Scientist: The target is the HTH-type transcriptional regulator MT1864/Rv1816-like C-terminal domain-containing protein from Paracoccus.

Target sequence: MPSATRPGSNICSDAIEAMTSLMDRTGQVPSLAELAKSMSVGEDALRRIFRDEGHLLMVVAENAMILLHDECTRAVVAADAGDPIAQFSALADAYVEWSHNNPREFRFIGSMPAGQFEGNETLTRYEQSIHEVMLRMLARAQSAGAIAEDEDLQLLVAIAHTYAYGVASKMLLGDLARWTPGLSDRDAARAILHGLIERVLR

Starting nanobody, numbered sequentially along the chain: EVQLVESGGGLVQAGESLRLSCAASGSTDSISAMGWYRQPPGKQREGVAAIGDAGGTQYAESVKGRFAISKANAKNTVYLQMNSLRPEDTAVYYCKVLTKRDEYWGQGTQVTVSS

Modelled complex:
């Protein structure tokens, strides 16, 4: 039986997984040589694909953003289109889950200098797609009377994005549960985001 | 603008399988997620399954382990494989897609599961 090819079985996907794993364990960005050693491959094989570890780190960030976008848009399509609270809650839950499951990528993307982020077509394309989904959901909520007609929807997206980033950051620091007795940090993050959504969309 | 056409519905006995298809046409290059809803007789429409552009999936609890969503990106087609069908799965099944600009629905296909 010939070897089955599966998603993530090529050397690029393997390098992304190995880089993420090594960073998670060590707290440091490994060199391509260290990465090749951990993967049991020749360093030249990695260098044919990646110029340096900084390039691979950007590819890791790109992959994480693609996964965030997938989780967010899937959550929105699955939620009740006639219920903006349900759609935004699904989006918030997807963001909390992604942040929880990808803490290194969350921190790397969140700390990236704006020029570096904006210079990357993949990161900006997927971020813009999520942004446009949010604007459309808010526009529908506004047309239905759930949001005041004169509300600035661009500003509201900026508020929601900034608020969600802060909540996820504090969740990863273990800094939310003490404000919400009886809830874990992850459950607190969901409750706090849902609380904002319900107050804005009521 | 995107048009959606569902197919593959029909009458089957409990325990049997059925595969639904939904083909998207028109301005399909901005589709970011696709999903299935159903409306049982006398009830509200409910979500069944969804698949994202990178292949992530999710399911309603009532269908987990029995239904599988998949897609063929080159054909802009989403599928729902429905196994171990039960009478309570009887419904009109609707395809839904999310694009950058809007959400679109198909016309629906009837699935009837007899005991």
């Amino acid at each position: 039986m010939p070897s089955a090819t599966r998603p993530g079985s090529n050397i690029c996907s393997d390098a992304i997984e190995a880089m993420t794993s090594l960073m998670d364990r060590t707290g440091q960005v490994p060199s391509l040589a260290e990465l090749a050693k951990s993967m049991s491959v020749g360093e030249d094989a990695l260098r044919r694909i990646f110029r340096d570890e900084g390039h691979l780190l950007m590819v890791v960030a790109e992959n994480a953003m693609i996964l965030l976008h997938d989780e967010c848009t899937r959550a929105v399509v699955a939620a009740d289109a006639g219920d903006p609270i349900a759609q935004f809650s699904a989006l918030a839950d997807a963001y909390v889950e992604w942040s929880h499951n990808n803490p290194r990528e969350f921190r790397f993307i969140g700390s990236m200098p704006a020029g570096q982020f904006e210079g990357n077509e993949t990161l900006t394309r997927y971020e813009q797609s999520i942004h446009e989904v949010m604007l459309r959901m808010l526009a529908r909520a506004q047309s239905a009377g759930a949001i005041a007609e004169d509300e600035d929807l661009q500003l509201l997206v900026a508020i929601a994005h900034t608020y969600a980033y802060g909540v996820a950051s504090k969740m990863l620091l273990g800094d939310l549960a003490r404000w919400t007795p009886g809830l874990s940090d992850r459950d607190a993050a969901r409750a706090i985001l849902h609380g904002l959504i319900e107050r804005v969309l009521r | 603008e995107v048009q959606l056409v569902e197919s593959g519905g029909g009458l089957v006995q409990a325990g049997e399988s059925l595969r639904l298809s939904c083909a998207a046409s028109g301005s399909t290059d901005s589709i970011s997620a696709m999903g299935w809803y159903r409306q049982p007789p006398g009830k509200q429409r409910e979500g069944v399954a969804a698949i994202g552009d990178a292949g992530g999936t999710q399911y309603a609890e009532s269908v987990k382990g029995r239904f599988a969503i998949s897609k063929a990106n080159a054909k802009n087609t989403v599928y729902l494989q429905m196994n171990s069908l039960r009478p309570e799965d009887t419904a009109v099944y609707y395809c839904k897609v999310l694009t950058k600009r809007d959400e679109y629905w198909g016309q629906g296909t009837q699935v009837t599961v007899s005991s």

Colleague: All structures and binding outcomes here are predicted rather than measured.

Scientist: What happens in the first trial, Gly55 to Ala in the nanobody's CDR2?

Colleague: Gly55 makes a backbone hydrogen bond to target Asp70. The predicted effect is negative. Ala55 only grazes Asp70, and binder Ser32 and Thr57 lose their backbone bonds to target Thr73 and Arg74, respectively. The loop may need a conformation that glycine adopts more easily. The starting nanobody remains the best design so far.

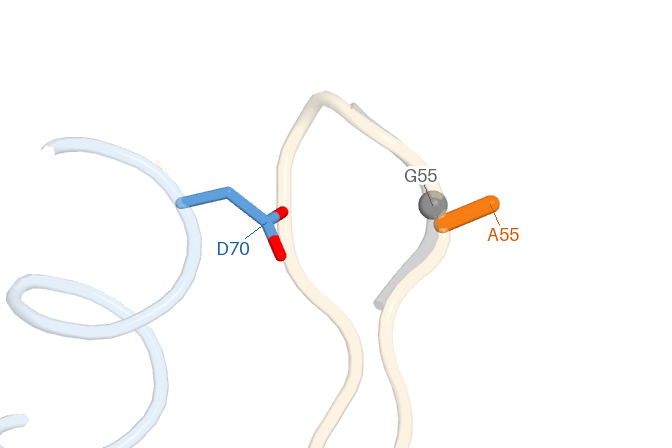
Gly55 to Ala beside target Asp70, with the old side chain gray, the new one orange and target residues blue. Dashes in these pictures mark polar contacts in a single prediction; the text goes by what most predictions agree on, which may be fewer bonds.

Scientist: And Gln58 to Glu?

Colleague: Gln58, also in CDR2, hydrogen-bonds to target Arg74 and rests against it and Ala78. The replacement is predicted to destabilize the complex greatly, leaving no reliable binding pose. An acid near arginine looks attractive, but it may be costly to bury, and it cannot donate hydrogen bonds as the amide can.

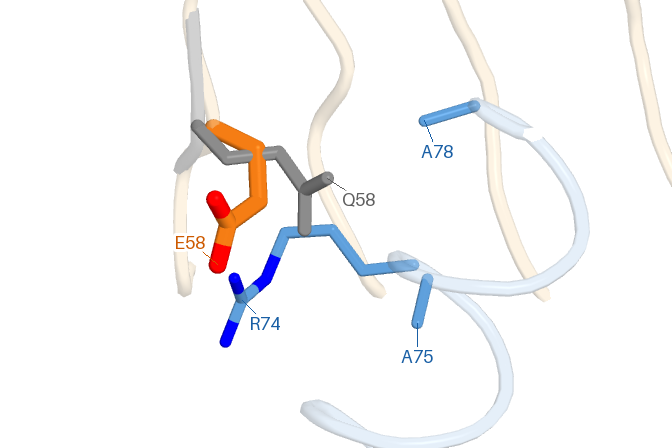
Gln58 to Glu, overlaid on the earlier pose, with target Arg74, Ala75 and Ala78.

Scientist: What about Gly56 to Trp?

Colleague: This CDR2 glycine bonds through its backbone to target Asp70 and Arg74. The predicted effect is strongly negative. No dependable arrangement emerges, probably because the large ring has no room so close to the target helix.

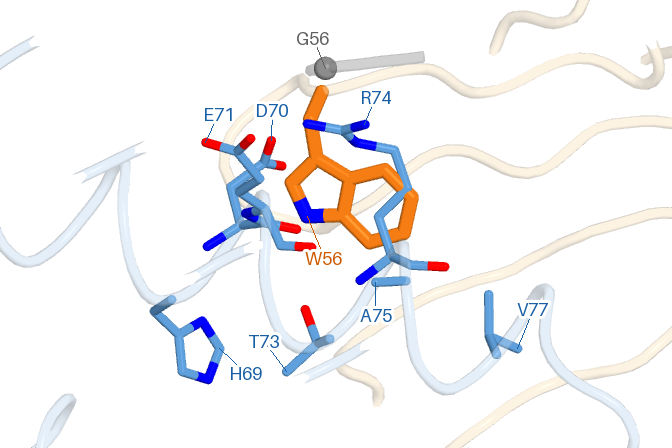
Gly56 to Trp, overlaid on the earlier pose, near target Asp70, Thr73 and Arg74.

Scientist: How does Ala54 to Pro fare in the same loop?

Colleague: Ala54 lies against target Asp70 and makes a backbone hydrogen bond to it. Proline is predicted to destabilize the complex severely, and the nanobody's placement becomes uncertain. Proline has no backbone NH to donate and restricts the loop's shape, either of which could disrupt the hold on Asp70.

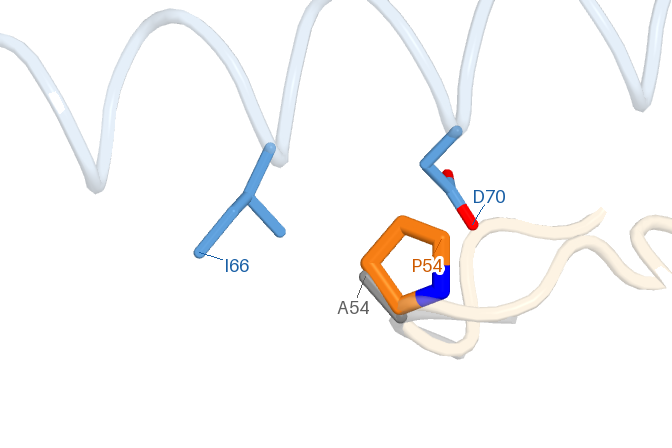
Ala54 to Pro, placed on the earlier pose, with target Ile66 and Asp70.

Scientist: What does Gly56 to Asn do?

Colleague: It again replaces the glycine whose backbone bonds to target Asp70 and Arg74. The predicted effect is sharply negative, with no trustworthy pose. Even a medium-sized polar side chain may be too much for this space.

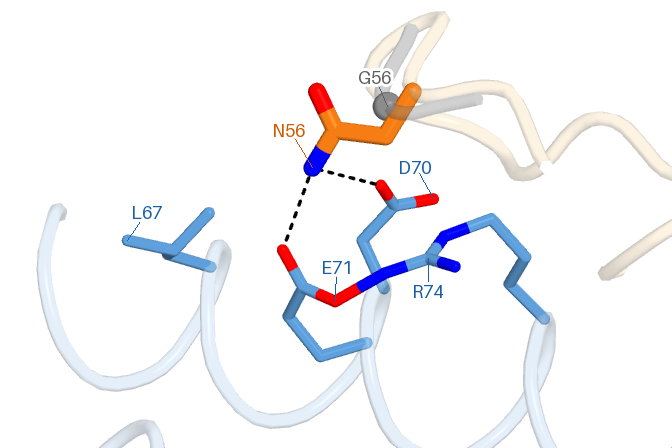
Gly56 to Asn with target Leu67, Asp70, Glu71 and Arg74.

Scientist: And Gly52 to Trp?

Colleague: Gly52, in CDR2, just brushes target Asp70 and Arg74. Tryptophan is predicted to destabilize the complex greatly, and the binding geometry is unresolved. A residue with little contact can still have little room, so the ring probably collides with the helix.

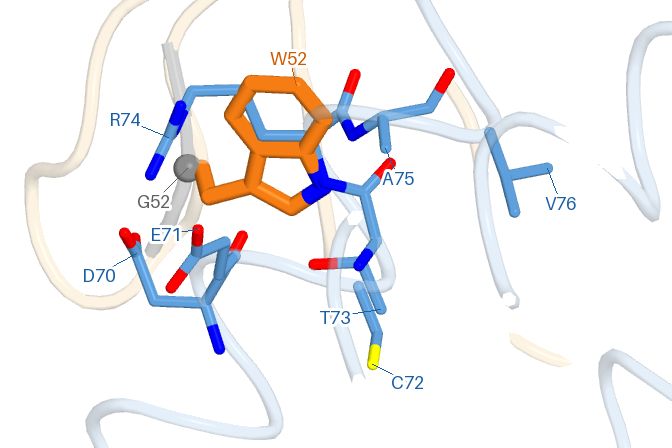
Gly52 to Trp, overlaid on the earlier pose, with target Asp70, Thr73 and Arg74.

Scientist: Suppose Asp53 to Arg, Gly56 to Arg and Lys100 to Tyr come together?

Colleague: The backbones of Asp53 and Gly56 bond to target Asp70, and Gly56 also to Arg74. In CDR3, Lys100 lies against target Glu132 in a salt bridge, while its backbone bonds to target Arg136. The predicted effect is heavily negative, and no clear pose remains. Crowding at position 56 or removal of the salt bridge could contribute, but the effects cannot be separated.

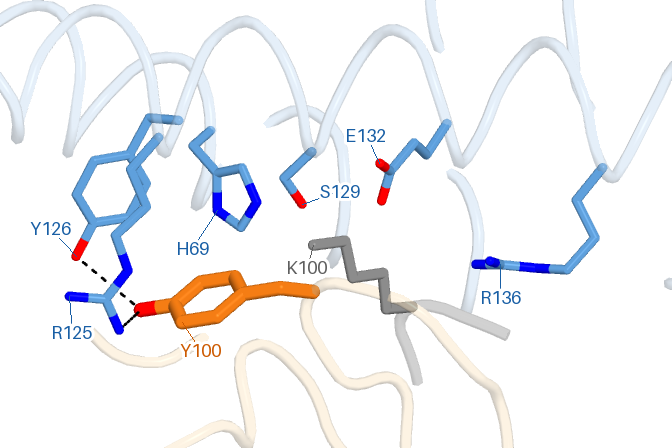
Lys100 to Tyr with target Ser129, Glu132 and Arg136.

Scientist: What about Glu103 to Lys in CDR3?

Colleague: Glu103 hydrogen-bonds to target Gln87 and forms a salt bridge with target Arg140. Reversing its charge is predicted to destabilize the complex severely. The nanobody cannot be placed reliably, plausibly because lysine and Arg140 repel each other.

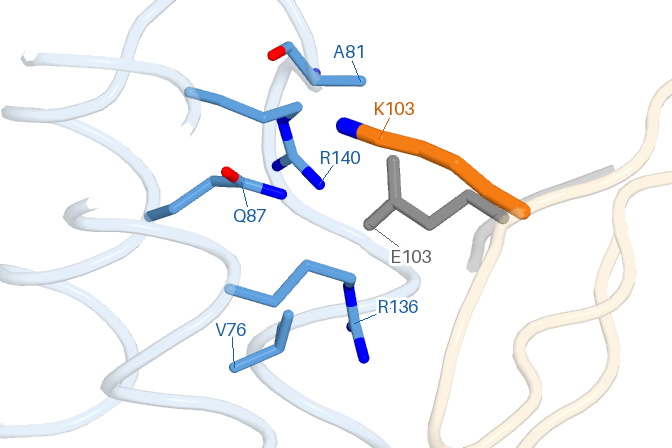
Glu103 to Lys, placed on the earlier pose, with target Gln87, Arg136 and Arg140.

Scientist: How does Ala50 to Leu turn out?

Colleague: Ala50, in CDR2, lightly touches target Arg74, Val77 and Ala78. The predicted effect is strongly negative, with no convincing pose. Leucine suits the nonpolar neighbors chemically, but is probably too large for the gap.

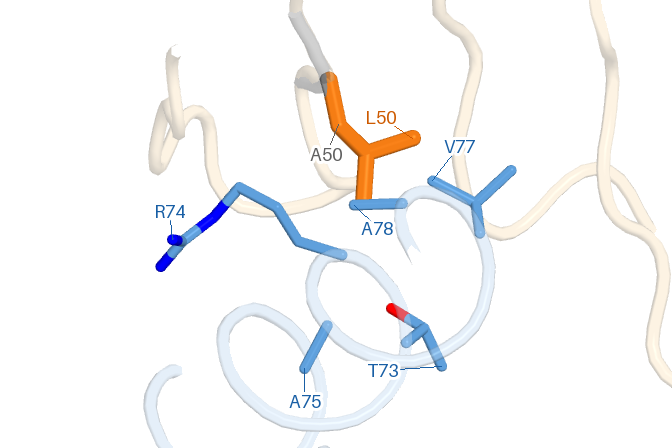
Ala50 to Leu, overlaid on the earlier pose, with target Arg74, Val77 and Ala78.

Scientist: In CDR1, what does Ala33 to Glu do?

Colleague: Ala33 nestles against target Thr73 and Val77. Glutamate is predicted to destabilize the complex greatly, leaving its arrangement uncertain. It likely forces a longer, charged side chain into a snug, largely nonpolar contact.

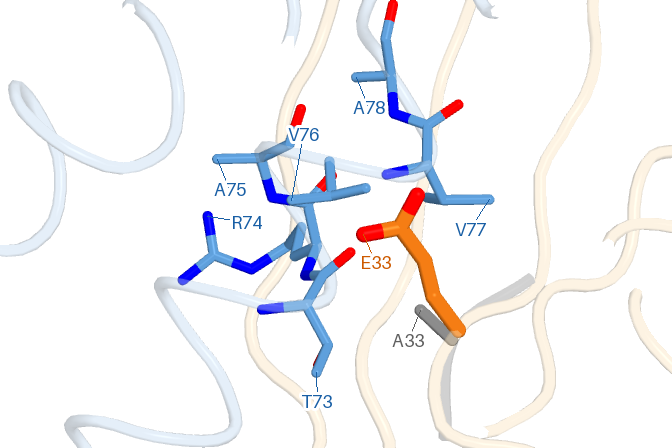
Ala33 to Glu, placed on the earlier pose, with target Thr73 and Val77.

Scientist: And Gly35 to Glu?

Colleague: Gly35, also in CDR1, has only a glancing contact with target Val77. Here the predicted effect is sharply negative, and no settled pose appears. Both added bulk and a charge buried beside valine could be responsible. The starting nanobody is still the best design so far.

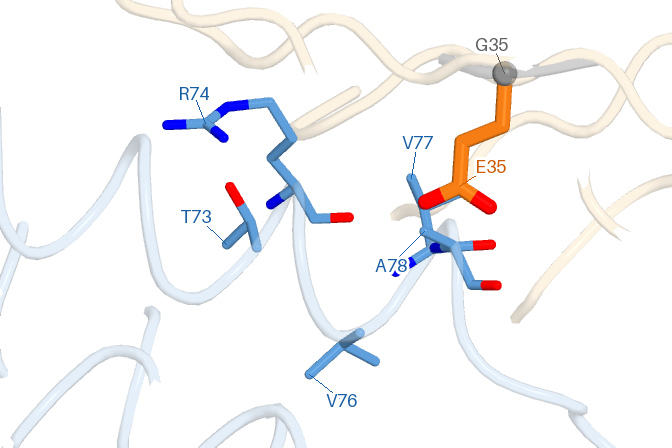
Gly35 to Glu, overlaid on the earlier pose, with target Val76, Val77 and Ala78.

Scientist: What about the residue between those two, Met34 to Val?

Colleague: Met34 only skims target Val77. The replacement is predicted to stabilize the complex and is carried forward. Val34 touches Val77 just as lightly. Binder Ser32 loses its backbone bond to target Thr73, and binder Gln58 and Lys100 lose their packing against target Ala78 and Glu132, respectively. These contacts do not explain the gain, though valine might change how CDR1 sits on the nanobody's core.

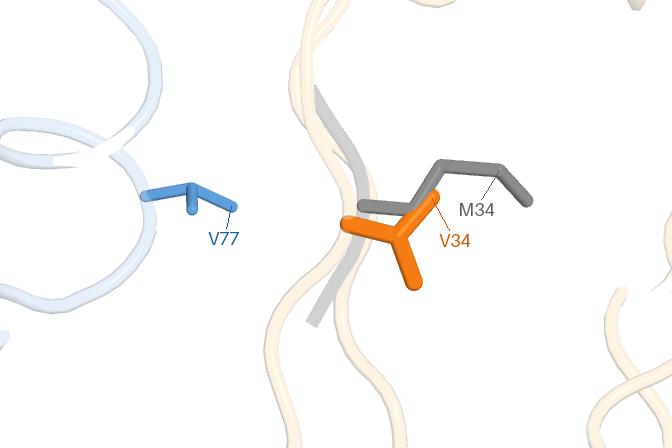
Met34 to Val with target Val77.

Scientist: On that design, how does Thr57 to Lys fare?

Colleague: Thr57, in CDR2, makes a backbone hydrogen bond to target Arg74. The predicted effect is about neutral, so the replacement is not kept. Lys57 merely brushes Arg74, which suggests that the bond is dispensable.

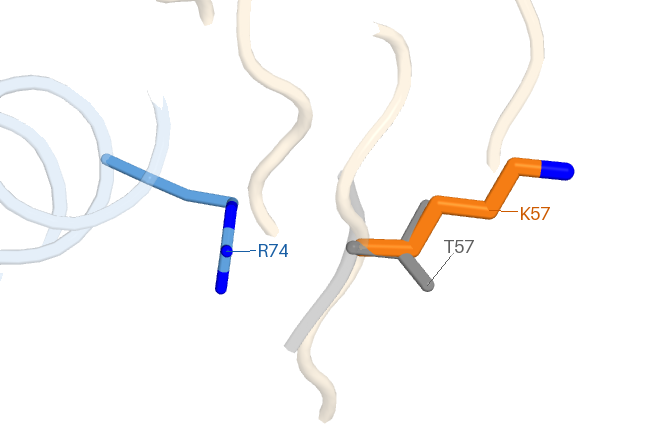
Thr57 to Lys with target Arg74.

Scientist: Suppose Gly56 to Ser, Thr57 to Lys and Arg101 to Glu come together?

Colleague: Gly56 has backbone bonds to target Asp70 and Arg74, and Thr57 has one to Arg74. In CDR3, Arg101 grazes target Arg136. The predicted effect is positive, and all three join Val34 in the best design so far.

Ser56 keeps the backbone bond to Asp70, adds side-chain hydrogen bonds to Asp70 and Arg74, and rests against Arg74. Lys57 and Glu101 touch the target only lightly, while binder Thr99 gains a backbone bond to target Arg136. Serine may be small enough to fit while offering a hydroxyl that both donates and accepts hydrogen bonds. Lys57 alone is neutral, but no trial isolates Ser56 or Glu101, so the credit belongs to the combination.

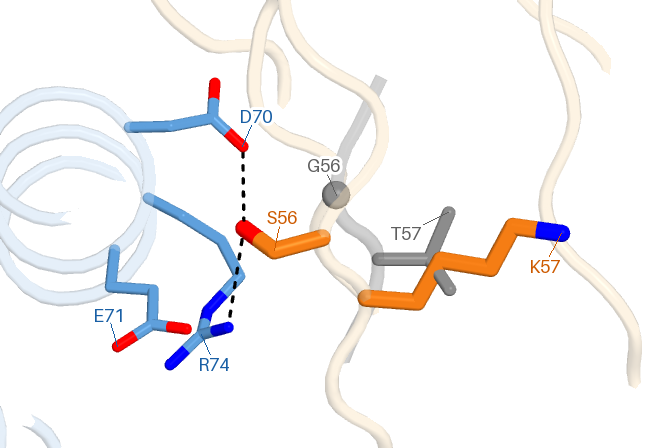
Gly56 to Ser and Thr57 to Lys with target Asp70, Glu71 and Arg74.

Scientist: What does Ser56 to Asp do from there?

Colleague: It removes the hydroxyl that bonds to target Asp70 and Arg74. The replacement is predicted to destabilize the complex severely, with no credible pose. Aspartate may be repelled by Asp70, and it is close in size to asparagine, so crowding is also plausible. Serine stays.

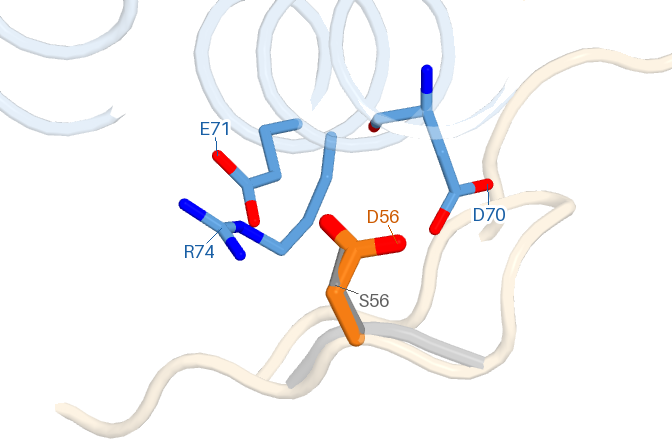
Ser56 to Asp, placed on the earlier pose, with target Asp70, Glu71 and Arg74.

Scientist: And Lys96 to Tyr in CDR3?

Colleague: Lys96 hydrogen-bonds to the backbone of target Val77 and Ala79 and lies against Val77 and Ala81. Predicted stability is essentially unchanged, so lysine is retained. Tyr96 keeps that packing but bonds to target Gln87 instead. Binder Tyr37, Ala50 and Leu98 gain packing against target Ala81, Val77 and Val133, respectively. Meanwhile, Tyr37 loses its bond and packing with target Ala78, and binder Glu103 loses its bond to Gln87. The gains and losses may cancel.

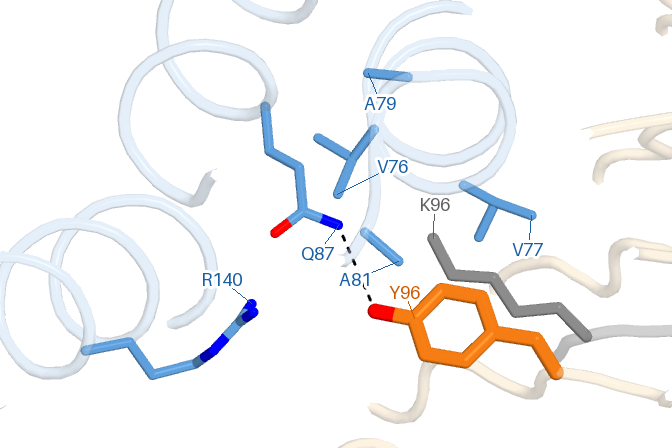
Lys96 to Tyr with target Val77, Ala79, Ala81 and Gln87.

Scientist: What about Ala50 to Gln?

Colleague: In the best design so far, Ala50 sits against target Ala78. The predicted effect is strongly negative, and the nanobody's position is unclear. Polar glutamine fares like nonpolar leucine, which points to size as the problem. Alanine stays.

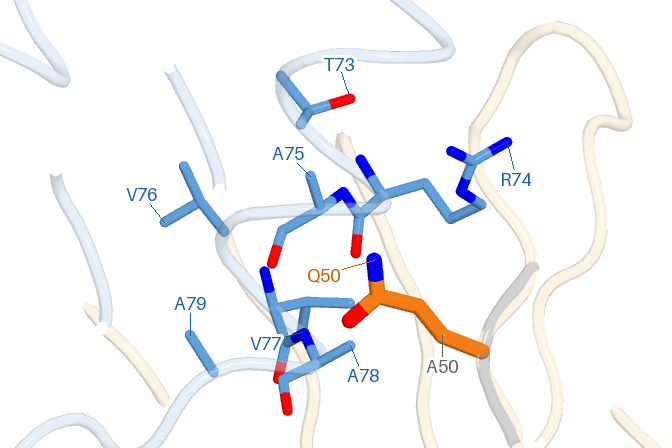
Ala50 to Gln, overlaid on the earlier pose, with target Arg74, Val77 and Ala78.

Scientist: How does Ser32 to Leu turn out?

Colleague: Ser32, in CDR1, rests against target Thr73. Leucine is predicted to stabilize the complex and is kept. It lies against the same threonine and may cover it with more nonpolar surface, although the contacts alone do not explain the gain.

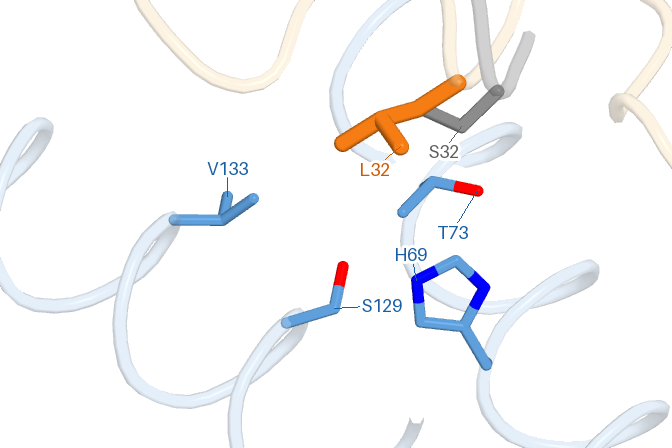
Ser32 to Leu with target His69, Thr73, Ser129 and Val133.

Scientist: Which design is best overall?

Colleague: It carries Ser32 to Leu, Met34 to Val, Gly56 to Ser, Thr57 to Lys and Arg101 to Glu. Its complex is predicted to be far more stable than the starting one, and the interface is modelled with confidence.

Final sequence: EVQLVESGGGLVQAGESLRLSCAASGSTDSILAVGWYRQPPGKQREGVAAIGDAGSKQYAESVKGRFAISKANAKNTVYLQMNSLRPEDTAVYYCKVLTKEDEYWGQGTQVTVSS

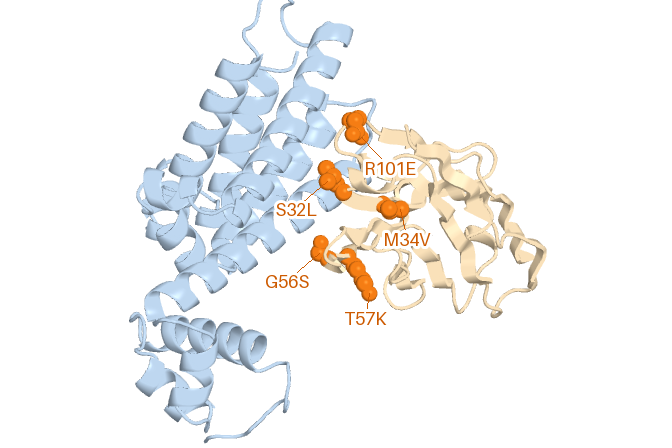
The final complex, with the target pale blue, the binder pale orange and side chains that differ from the start as orange spheres.

Scientist: So what does this target want from a binder?

Colleague: The predictions favor a close fit along the target helix bearing Asp70, Thr73, Arg74 and Val77. The backbone of binder residues 53 to 56 holds Asp70, the small hydroxyl of Ser56 reaches both Asp70 and Arg74, and the neutral amide of Gln58 bonds to Arg74. Nonpolar binder residues Leu32, Ala33 and Leu98 cover the patch formed by target Thr73, Val76 and Val77, and valine is preferred to methionine at binder position 34.

Where the helix ends, the binder's hydrogen-bond donors Tyr37 and Lys96 meet the target backbone between Val77 and Ala79, although tyrosine is tolerated at 96. Target Arg140 pairs with the binder's acidic Asp102 and Glu103, and Glu103 also bonds to target Gln87.

On the binder, the predictions favor keeping alanine at 33, 50 and 54 and glycine at 35, 52 and 55. They argue against bulk at 50 or 52, anything larger than serine at 56, proline at 54, acids at 33, 35, 56 or 58, and a positive charge at 103.